Minibinder variants against the Rho-GAP domain of Rho GTPase-activating protein 45

The starting design is a 71-residue minibinder: MKIERTFLIPNGDGFELDALVVIDEDKKTIRVTIEDDGEITITEFPADTPLPRELKDVMINYPELKSEDED

Its target is the Rho-GAP domain of human Rho GTPase-activating protein 45: QDFSHAARSAPDGVPFIVKKCVCEIERRALRTKGIYRVNGVKTRVEKLCQAFENGKELVELSQASPHDISNVLKLYLRQLPEPLISFRLYHELVGLAKDSLKAEAEAKAASRGRQDGSESEAVAVALAGRLRELLRDLPPENRASLQYLLRHLRRIVEVEQDNKMTPGNLGIVFGPTLLRPRPTEATVSLSSLVDYPHQARVIETLIVHYGLVF

Folding the sequences together gives this model.
């Protein structure tokens, strides 16, 4: 799908297609169960994508299924020639997340059955600090779009009792959408399976600790 | 012994796919089964090298997707 016209940015640096999808979901679909996790319908999503390319910011979403809207947004983000979190940061970010998950697992084992979570929280806060440093290098428009999207995801989390989407669940969906290696021909590889938890951990941390990172 | 995990993976059309990953330590294989729009794809990898923690140990801490009702 070609988004050449629909990808034009608003004055704040955020593409119009991102703003239209986010605004409509925030207007009427924040409480939609499984939002971003549940798939829309392929043929309807394709029609919406074509409408965005033809109509740009004039596309009317009021009658579209929230799941179709969420799929359009995810497709836009996945088809970018480079993800919002630049390829060059990928291996360092994944490495930090891997170390963080290992440290968290070791902290839980060392607690000897006590489950207060204080050591795990410290591990997560340390990761957020390292992410802050690495994400300073992000191009300004990518950073603007990432922050816009993360604020949206935090609004979804605010009503997670209704929509059932925790920061962890959103991290699983948006991890590989926002943070990915250069594409290969294979749909699945051992390296991709190994990386999925790390990608999720990065995005989960950005959602939960947004104020520490930005 | 067999270890089963479900991963959520993206496809190129913006969809979320369930990937069933079965690690068979006796046969030393990792088998990935994906259904996309009614088509089933099976990919099998050798597991005769030491398994990454993410597939065996760290997966204990991997957050599972929770859905009360997908209907």
């Amino acid at each position: 799908q070609d988004f050449s016209h629909a990808a034009r940015s608003a004055p704040d640096g955020v593409p119009f297609i991102v703003k239209k999808c986010v605004c409509e979901i925030e207007r009427r679909a924040l409480r939609t169960k499984g939002i971003y996790r549940v798939n829309g319908v392929k043929t309807r999503v394709e029609k919406l994508c074509q409408a965005f390319e033809n109509g740009k910011e004039l596309v009317e979403l009021s009658q579209a299924s929230p799941h179709d809207i969420s799929n359009v947004l995810k497709l836009y983000l996945r088809q970018l020639p480079e993800p919002l979190i630049s390829f060059r940061l990928y291996h360092e970010l994944v490495g930090l997340a891997k170390d963080s998950l290992k440290a968290e697992a070791e902290a839980k084992a060392a607690s000897r059955g006590r489950q207060d979570g204080s050591e795990s929280e410290a591990v997560a806060v340390a990761l957020a600090g390292r992410l802050r440093e690495l994400l300073r290098d992000l191009p300004p428009e990518n950073r603007a779009s990432l922050q816009y999207l993360l604020r949206h995801l935090r609004r979804i989390v605010e009503v997670e009792q209704d929509n059932k989407m925790t920061p962890g669940n959103l991290g699983i969906v948006f991890g590989p959408t926002l943070l990915r290696p250069r594409p290969t021909e294979a749909t699945v590889s051992l390296s991709s399976l190994v990386d999925y938890p790390h990608q999720a951990r990065v995005i989960e941390t950005l959602i939960v600790h947004y104020g520490l990172v930005f | 012994m067999k270890i089963e995990r479900t991963f959520l993976i993206p496809n190129g059309d913006g969809f979320e796919l369930d990937a069933l990953v079965v690690i068979d330590e006796d046969k030393k294989t990792i088998r990935v089964t994906i259904e996309d729009d009614g088509e089933i794809t099976i990919t099998e990898f050798p597991a005769d090298t030491p398994l990454p923690r993410e597939l065996k140990d760290v997966m204990i801490n991997y957050p599972e997707l929770k859905s009360e009702d997908e209907d």

All structures and outcomes described here are computed rather than measured.

The binder lays its first two strands across a basic patch of the target. Binder Leu8 rests on target Arg37 and Ile172, and binder Phe15 on target Asn39, Lys42, Val45 and Asn71. Binder Ile9 and Pro10 meet target Tyr196. Further along, binder Phe45 and helix 1 cover a largely nonpolar stretch from target Val188 to Val194.

1. The first design changes glycine 12 to glutamate, glutamate 16 to asparagine, valine 58 to tyrosine and glutamate 70 to leucine. Glu16, on strand 2, forms salt bridges with target Lys74 and Arg78; the others make little or no contact. The design ranks better and becomes the running best. In a shifted pose, Asn16 hydrogen-bonds to the target backbone at Tyr36 and Arg37, Tyr58 meets target Pro197, and Leu70 lies against target Gly34, Arg37 and Lys164. Added packing may help, but no replacement can be credited alone.

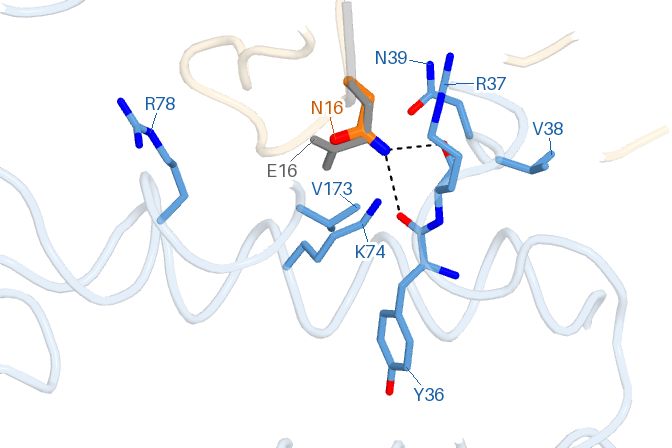
Glutamate 16 to asparagine, with the old side chain gray, the new one orange, and target residues including Tyr36 and Arg37 blue. In every panel, a dashed line is a polar contact in that particular model; only those that persist from model to model count as bonds in the text.

2. Next come phenylalanine 7 to leucine, isoleucine 9 to valine, asparagine 16 to serine and lysine 66 to methionine. Phe7 and Ile9, on strand 1, contact target Tyr196, Asn16 bonds to the target backbone, and Lys66 grazes target Arg37. This combination ranks far worse and is dropped. No reliable pose emerges, so contacts cannot explain the fall.

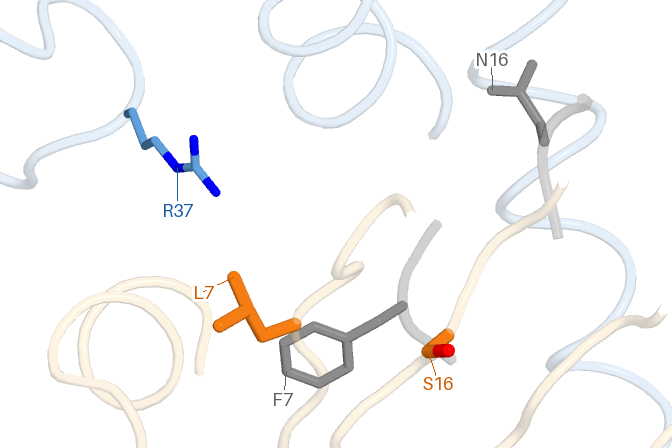
Asparagine 16 to serine and phenylalanine 7 to leucine with target Arg37, the old binder overlaid on the new pose.

3. Glutamate 68 to proline alters a loop residue with no lasting target contact. The rank is about the same, and the running best stays. Pro68 reaches target Arg37 and Asn169, but binder Leu65 leaves that arginine, so gains and losses may cancel.

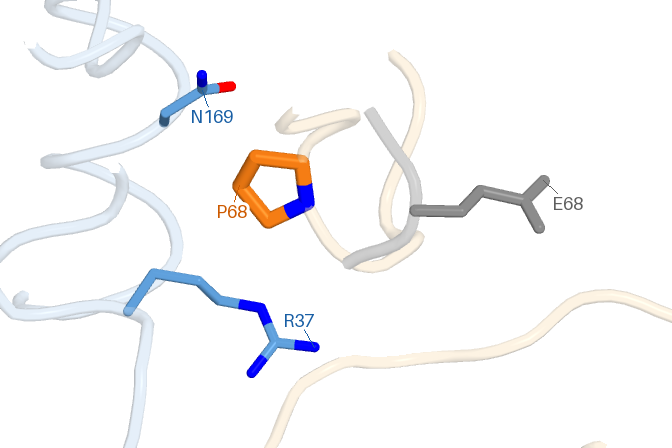
Glutamate 68 to proline beside target Arg37 and Asn169.

4. Phenylalanine 7 to leucine accompanies glutamate 68 to proline. Phe7 leans on target Tyr196, while Glu68 has no regular partner. The prediction comes out about level, and neither is kept. Leu7 only brushes target Leu193, and Pro68 now meets target Lys33 and Val38, suggesting a loosely placed loop.

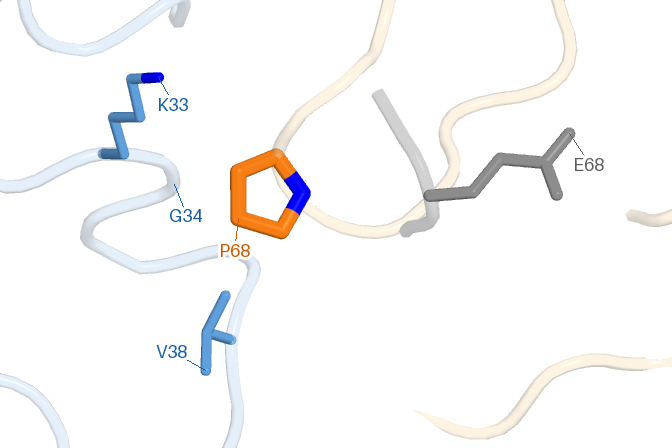
Glutamate 68 to proline with target Lys33, Gly34 and Val38.

5. Aspartate 13 to leucine and proline 46 to tryptophan affect marginal contacts: loop residue Asp13 skims target Leu75 and Gln79, and Pro46, on strand 4, skims target Leu190. The ranking hardly moves, so the running best stands. Leu13 settles against target Leu75, while Trp46 finds no lasting partner. Packing lost elsewhere may offset the gain.

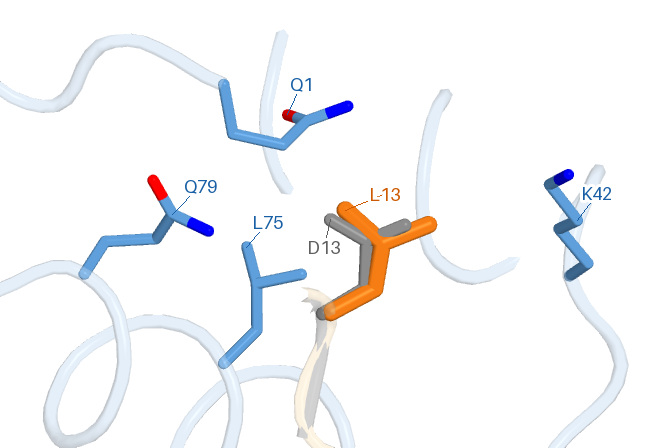
Aspartate 13 to leucine near target Lys42, Leu75 and Gln79.

6. Proline 52 to glycine is paired with glutamate 68 to proline. Pro52, in helix 1, grazes target Leu190, and Glu68 is unengaged. This design outperforms the running best in silico, and both replacements carry forward. Pro68 contacts target Arg37, Lys164 and Asn169, while Gly52 remains peripheral. Since Pro68 alone is neutral, glycine seems to matter, by itself or in combination, perhaps by letting the helix settle differently.

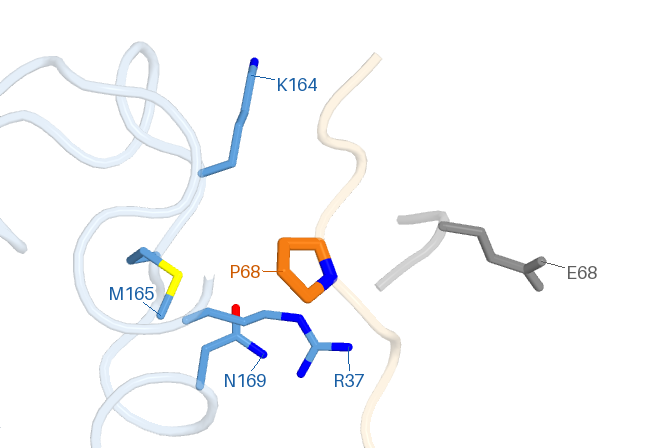
Glutamate 68 to proline among target Arg37, Lys164, Met165 and Asn169.

7. Tyrosine 62 to glycine removes a loop side chain resting on target Leu101 and Ala105. The design ranks about equally and is not kept. Gly62 loses the contact, but binder Pro63 moves onto target Leu101, which may compensate.

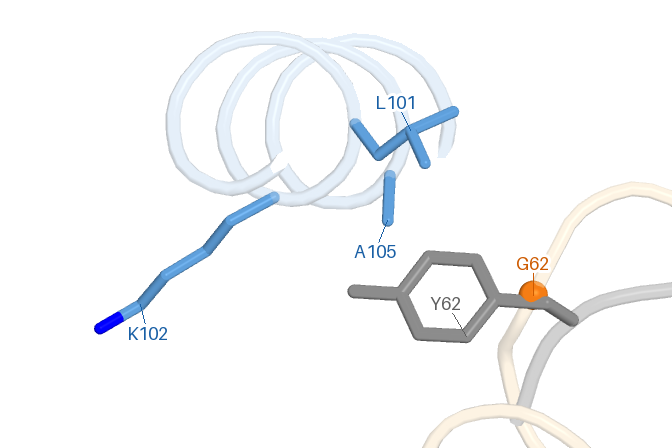
Tyrosine 62 to glycine opposite target Leu101, Lys102 and Ala105.

8. Asparagine 16 to aspartate puts a charge where the binder bonds to the backbone of target Tyr36 and Arg37. The result is a near tie, and asparagine stays. Asp16 forms salt bridges with target Lys74 and Arg78 instead, apparently an even trade. Its backbone hydrogen bond to target Asn39 persists.

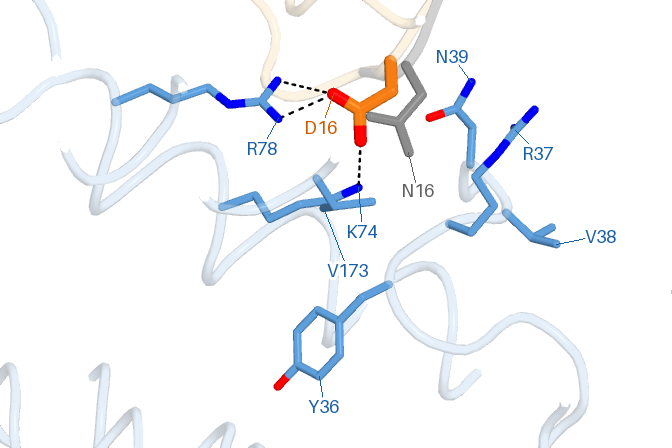
Asparagine 16 to aspartate with target Tyr36, Arg37, Asn39, Lys74 and Arg78.

9. Isoleucine 9 to valine and tyrosine 62 to isoleucine shrink two side chains, the first on target Tyr196 and the second on target Leu101 and Ala105. Little changes in the ranking, and neither carries forward. Val9 still reaches its partner, whereas Ile62 hardly does, again suggesting that the ring at position 62 is dispensable.

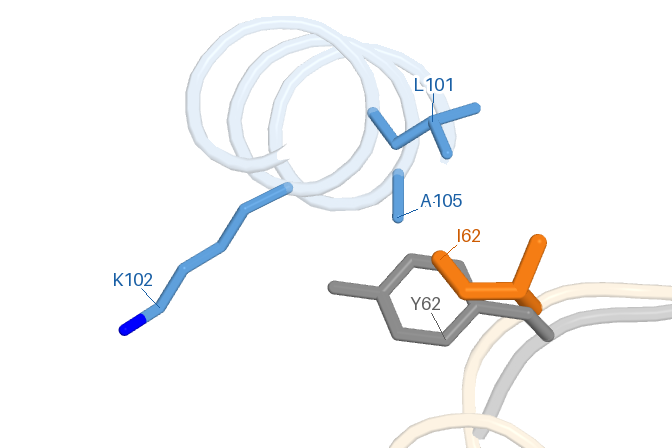
Tyrosine 62 to isoleucine near target Leu101, Lys102 and Ala105.

10. Two loops change, with glutamate 12 to valine and aspartate 69 to glutamate. Glu12 makes a backbone hydrogen bond to target Gln79, and Asp69 brushes target Lys164. The design roughly matches the running best without displacing it. Val12 only skims target Arg78 and Glu69 stays marginal, so these side chains probably contribute little.

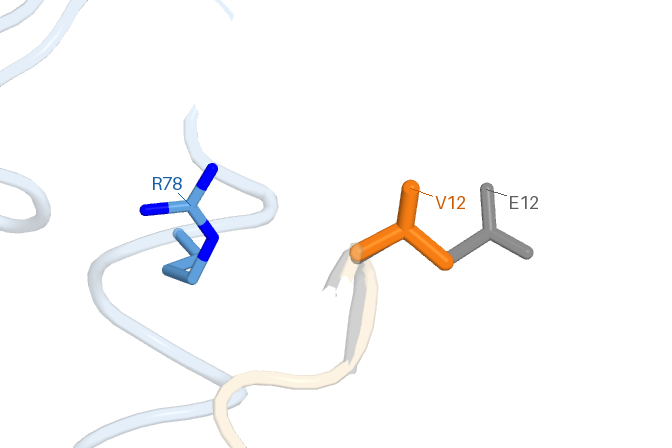
Glutamate 12 to valine beside target Arg78.

11. Leucine 51 to threonine and leucine 70 to serine introduce hydroxyl groups. Leu51, in the helix, covers target Leu190 and Ser191; Leu70, in the tail, covers target Lys33 and Gly34. The rank is essentially unchanged, and both leucines stay. Thr51 retains target Leu190, while Ser70 nearly loses touch. New packing by binder Leu55 on target Val194 may make up the difference.

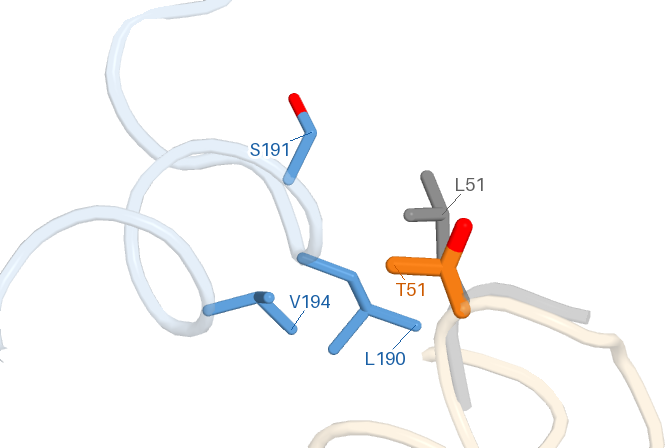
Leucine 51 to threonine with target Leu190, Ser191 and Val194.

12. This design combines phenylalanine 15 to histidine, phenylalanine 45 to methionine, glycine 52 to valine and tyrosine 58 to methionine. Phe15 sits by target Lys42 and Val45, Phe45 spans target Val188 to Leu190, Gly52 grazes that leucine, and Tyr58 contacts target Leu101 and Pro197. It comes out slightly behind in the prediction and is dropped. His15 trades much of the packing for hydrogen bonds, Met45 keeps only target Leu190, and Met58 only target Pro197. Reduced nonpolar coverage is a plausible cause, though no single replacement is isolated.

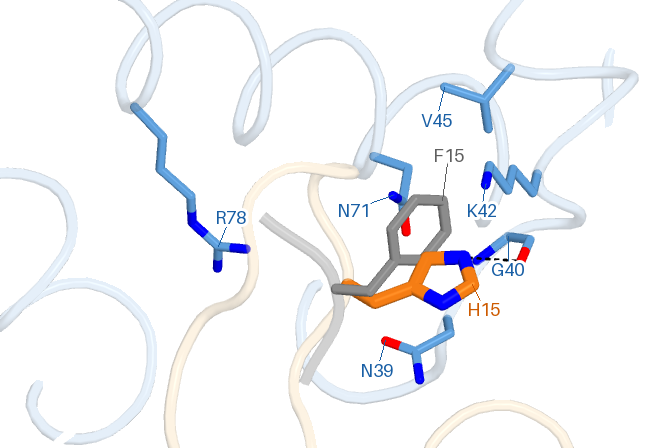
Phenylalanine 15 to histidine among target Asn39, Gly40, Lys42, Val45 and Asn71.

13. Proline 68 to valine and aspartate 69 to asparagine alter the tail, where Pro68 contacts target Arg37, Lys164 and Asn169, and Asp69 skims that lysine. The pair ranks lower and is set aside. Val68 meets target Arg37, Asn169 and Ile172, Asn69 has no lasting contact, and binder Leu65 leaves target Gly168 and Ile172. The tail may sit less well in this background, but the contacts give no clear explanation.

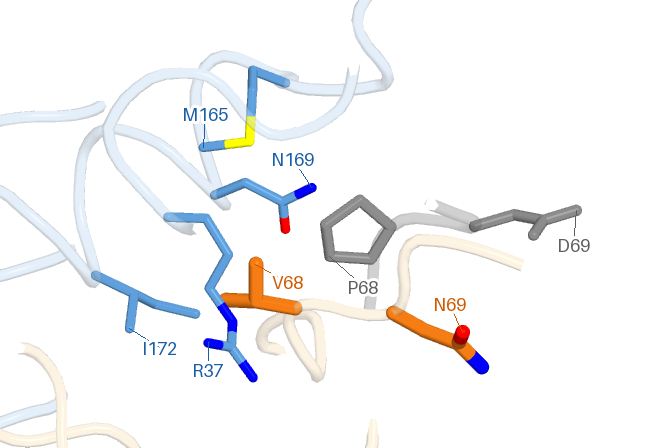
Proline 68 to valine and aspartate 69 to asparagine near target Arg37, Asn169 and Ile172.

14. Phenylalanine 7 to leucine is tried alone, with the ring currently against target Pro197. The prediction is about even, and phenylalanine remains. Leu7 merely brushes target Leu193, suggesting that the interface depends little on this ring.

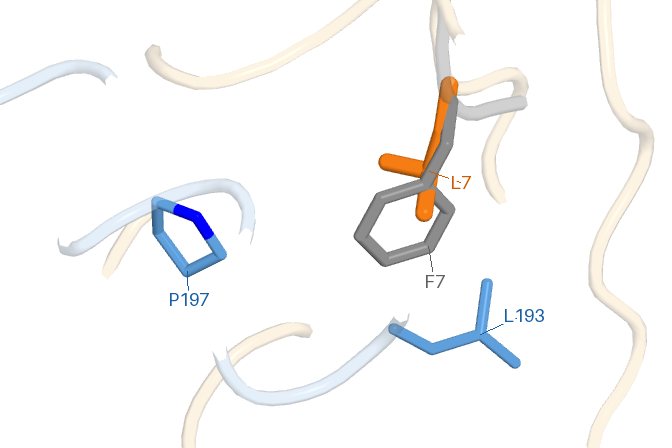
Phenylalanine 7 to leucine with target Leu193 and Pro197.

15. Lysine 66 to methionine neutralizes a loop residue that scarcely reaches target Asn169. The design ranks higher and becomes the running best. Met66 only grazes target Ile172 and Pro197, but binder Asp18 gains a salt bridge with target Arg37, and binder Leu55 meets target Val194. Those contacts also appear in designs that do not improve, so removing a positive charge near a basic surface may be the better explanation.

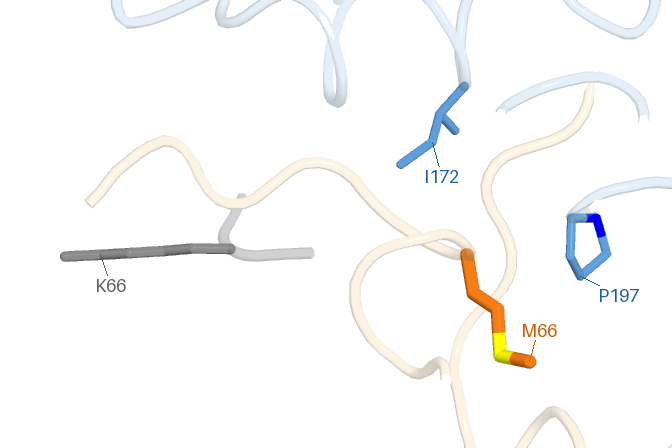
Lysine 66 to methionine near target Ile172 and Pro197.

16. Isoleucine 9 to valine and threonine 49 to isoleucine join proline 68 to valine and aspartate 69 to asparagine. Ile9 contacts target Tyr196, and loop residue Thr49 skims target Leu190. Pro68 rests on target Arg37, Ile172 and Asn169, with Asp69 making a backbone hydrogen bond to the last. The design ranks about the same and is not adopted. Both valines preserve the packing, and Ile49 settles on target Leu190, perhaps offsetting the bond lost at position 69.

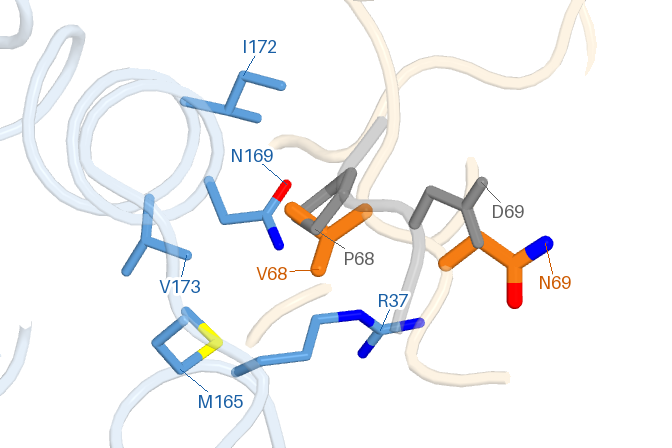
Proline 68 to valine and aspartate 69 to asparagine with target Arg37, Met165, Asn169 and Ile172.

17. Asparagine 16 to threonine comes with isoleucine 30 to leucine. Asn16 bonds to the backbone of target Tyr36 and Arg37, and Ile30, on strand 3, grazes target Leu190. There is no clear change in rank, so the running best holds. Thr16 gives up target Tyr36 but adds a bond to target Asn39, probably a fair exchange, while Leu30 lies against target Leu190.

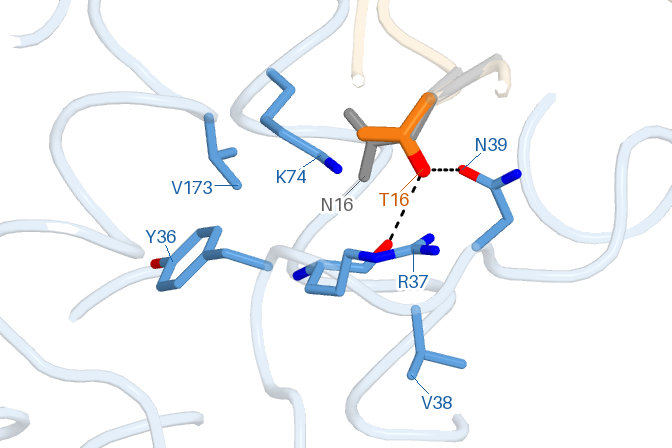
Asparagine 16 to threonine beside target Tyr36, Arg37 and Asn39.

The overall best is design 15, which ranks far better than the start and has a confidently predicted interface. It carries Glu12, Asn16, Gly52, Tyr58, Met66, Pro68 and Leu70: MKIERTFLIPNEDGFNLDALVVIDEDKKTIRVTIEDDGEITITEFPADTPLGRELKDYMINYPELMSPDLD

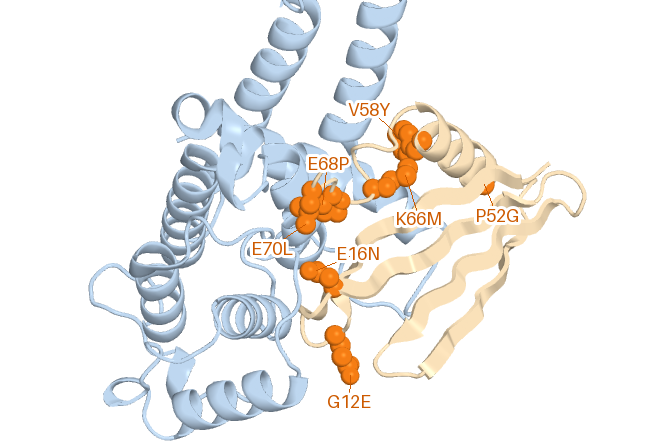
The final complex, with the target pale blue, the binder pale orange and side chains that differ from the start as orange spheres.

At the target's basic patch, the predictions favor a polar binder residue 16 that keeps its backbone bond to target Asn39. Asparagine, aspartate and threonine all serve. Binder Leu8 and Pro10 supply nearby packing and Asp18 pairs with target Arg37, although these positions are never varied. Either isoleucine or valine at binder position 9 covers target Tyr196.

As a group, binder Phe15, Phe45 and Tyr58 are mildly favored, placing rings against target Val45, Leu190 and Pro197 respectively. The predictions also favor methionine over lysine at binder position 66, and Gly52 together with Pro68. Binder positions 7, 12, 13 and 62 tolerate change.

The main combination to avoid is shortening binder residues 7, 9 and 16 together as in design 2, where serine 16 is a suspect but is never tested alone. Valine 68 with asparagine 69 also warrants caution, since the pair lowers predicted binding in one background and brings no gain in another.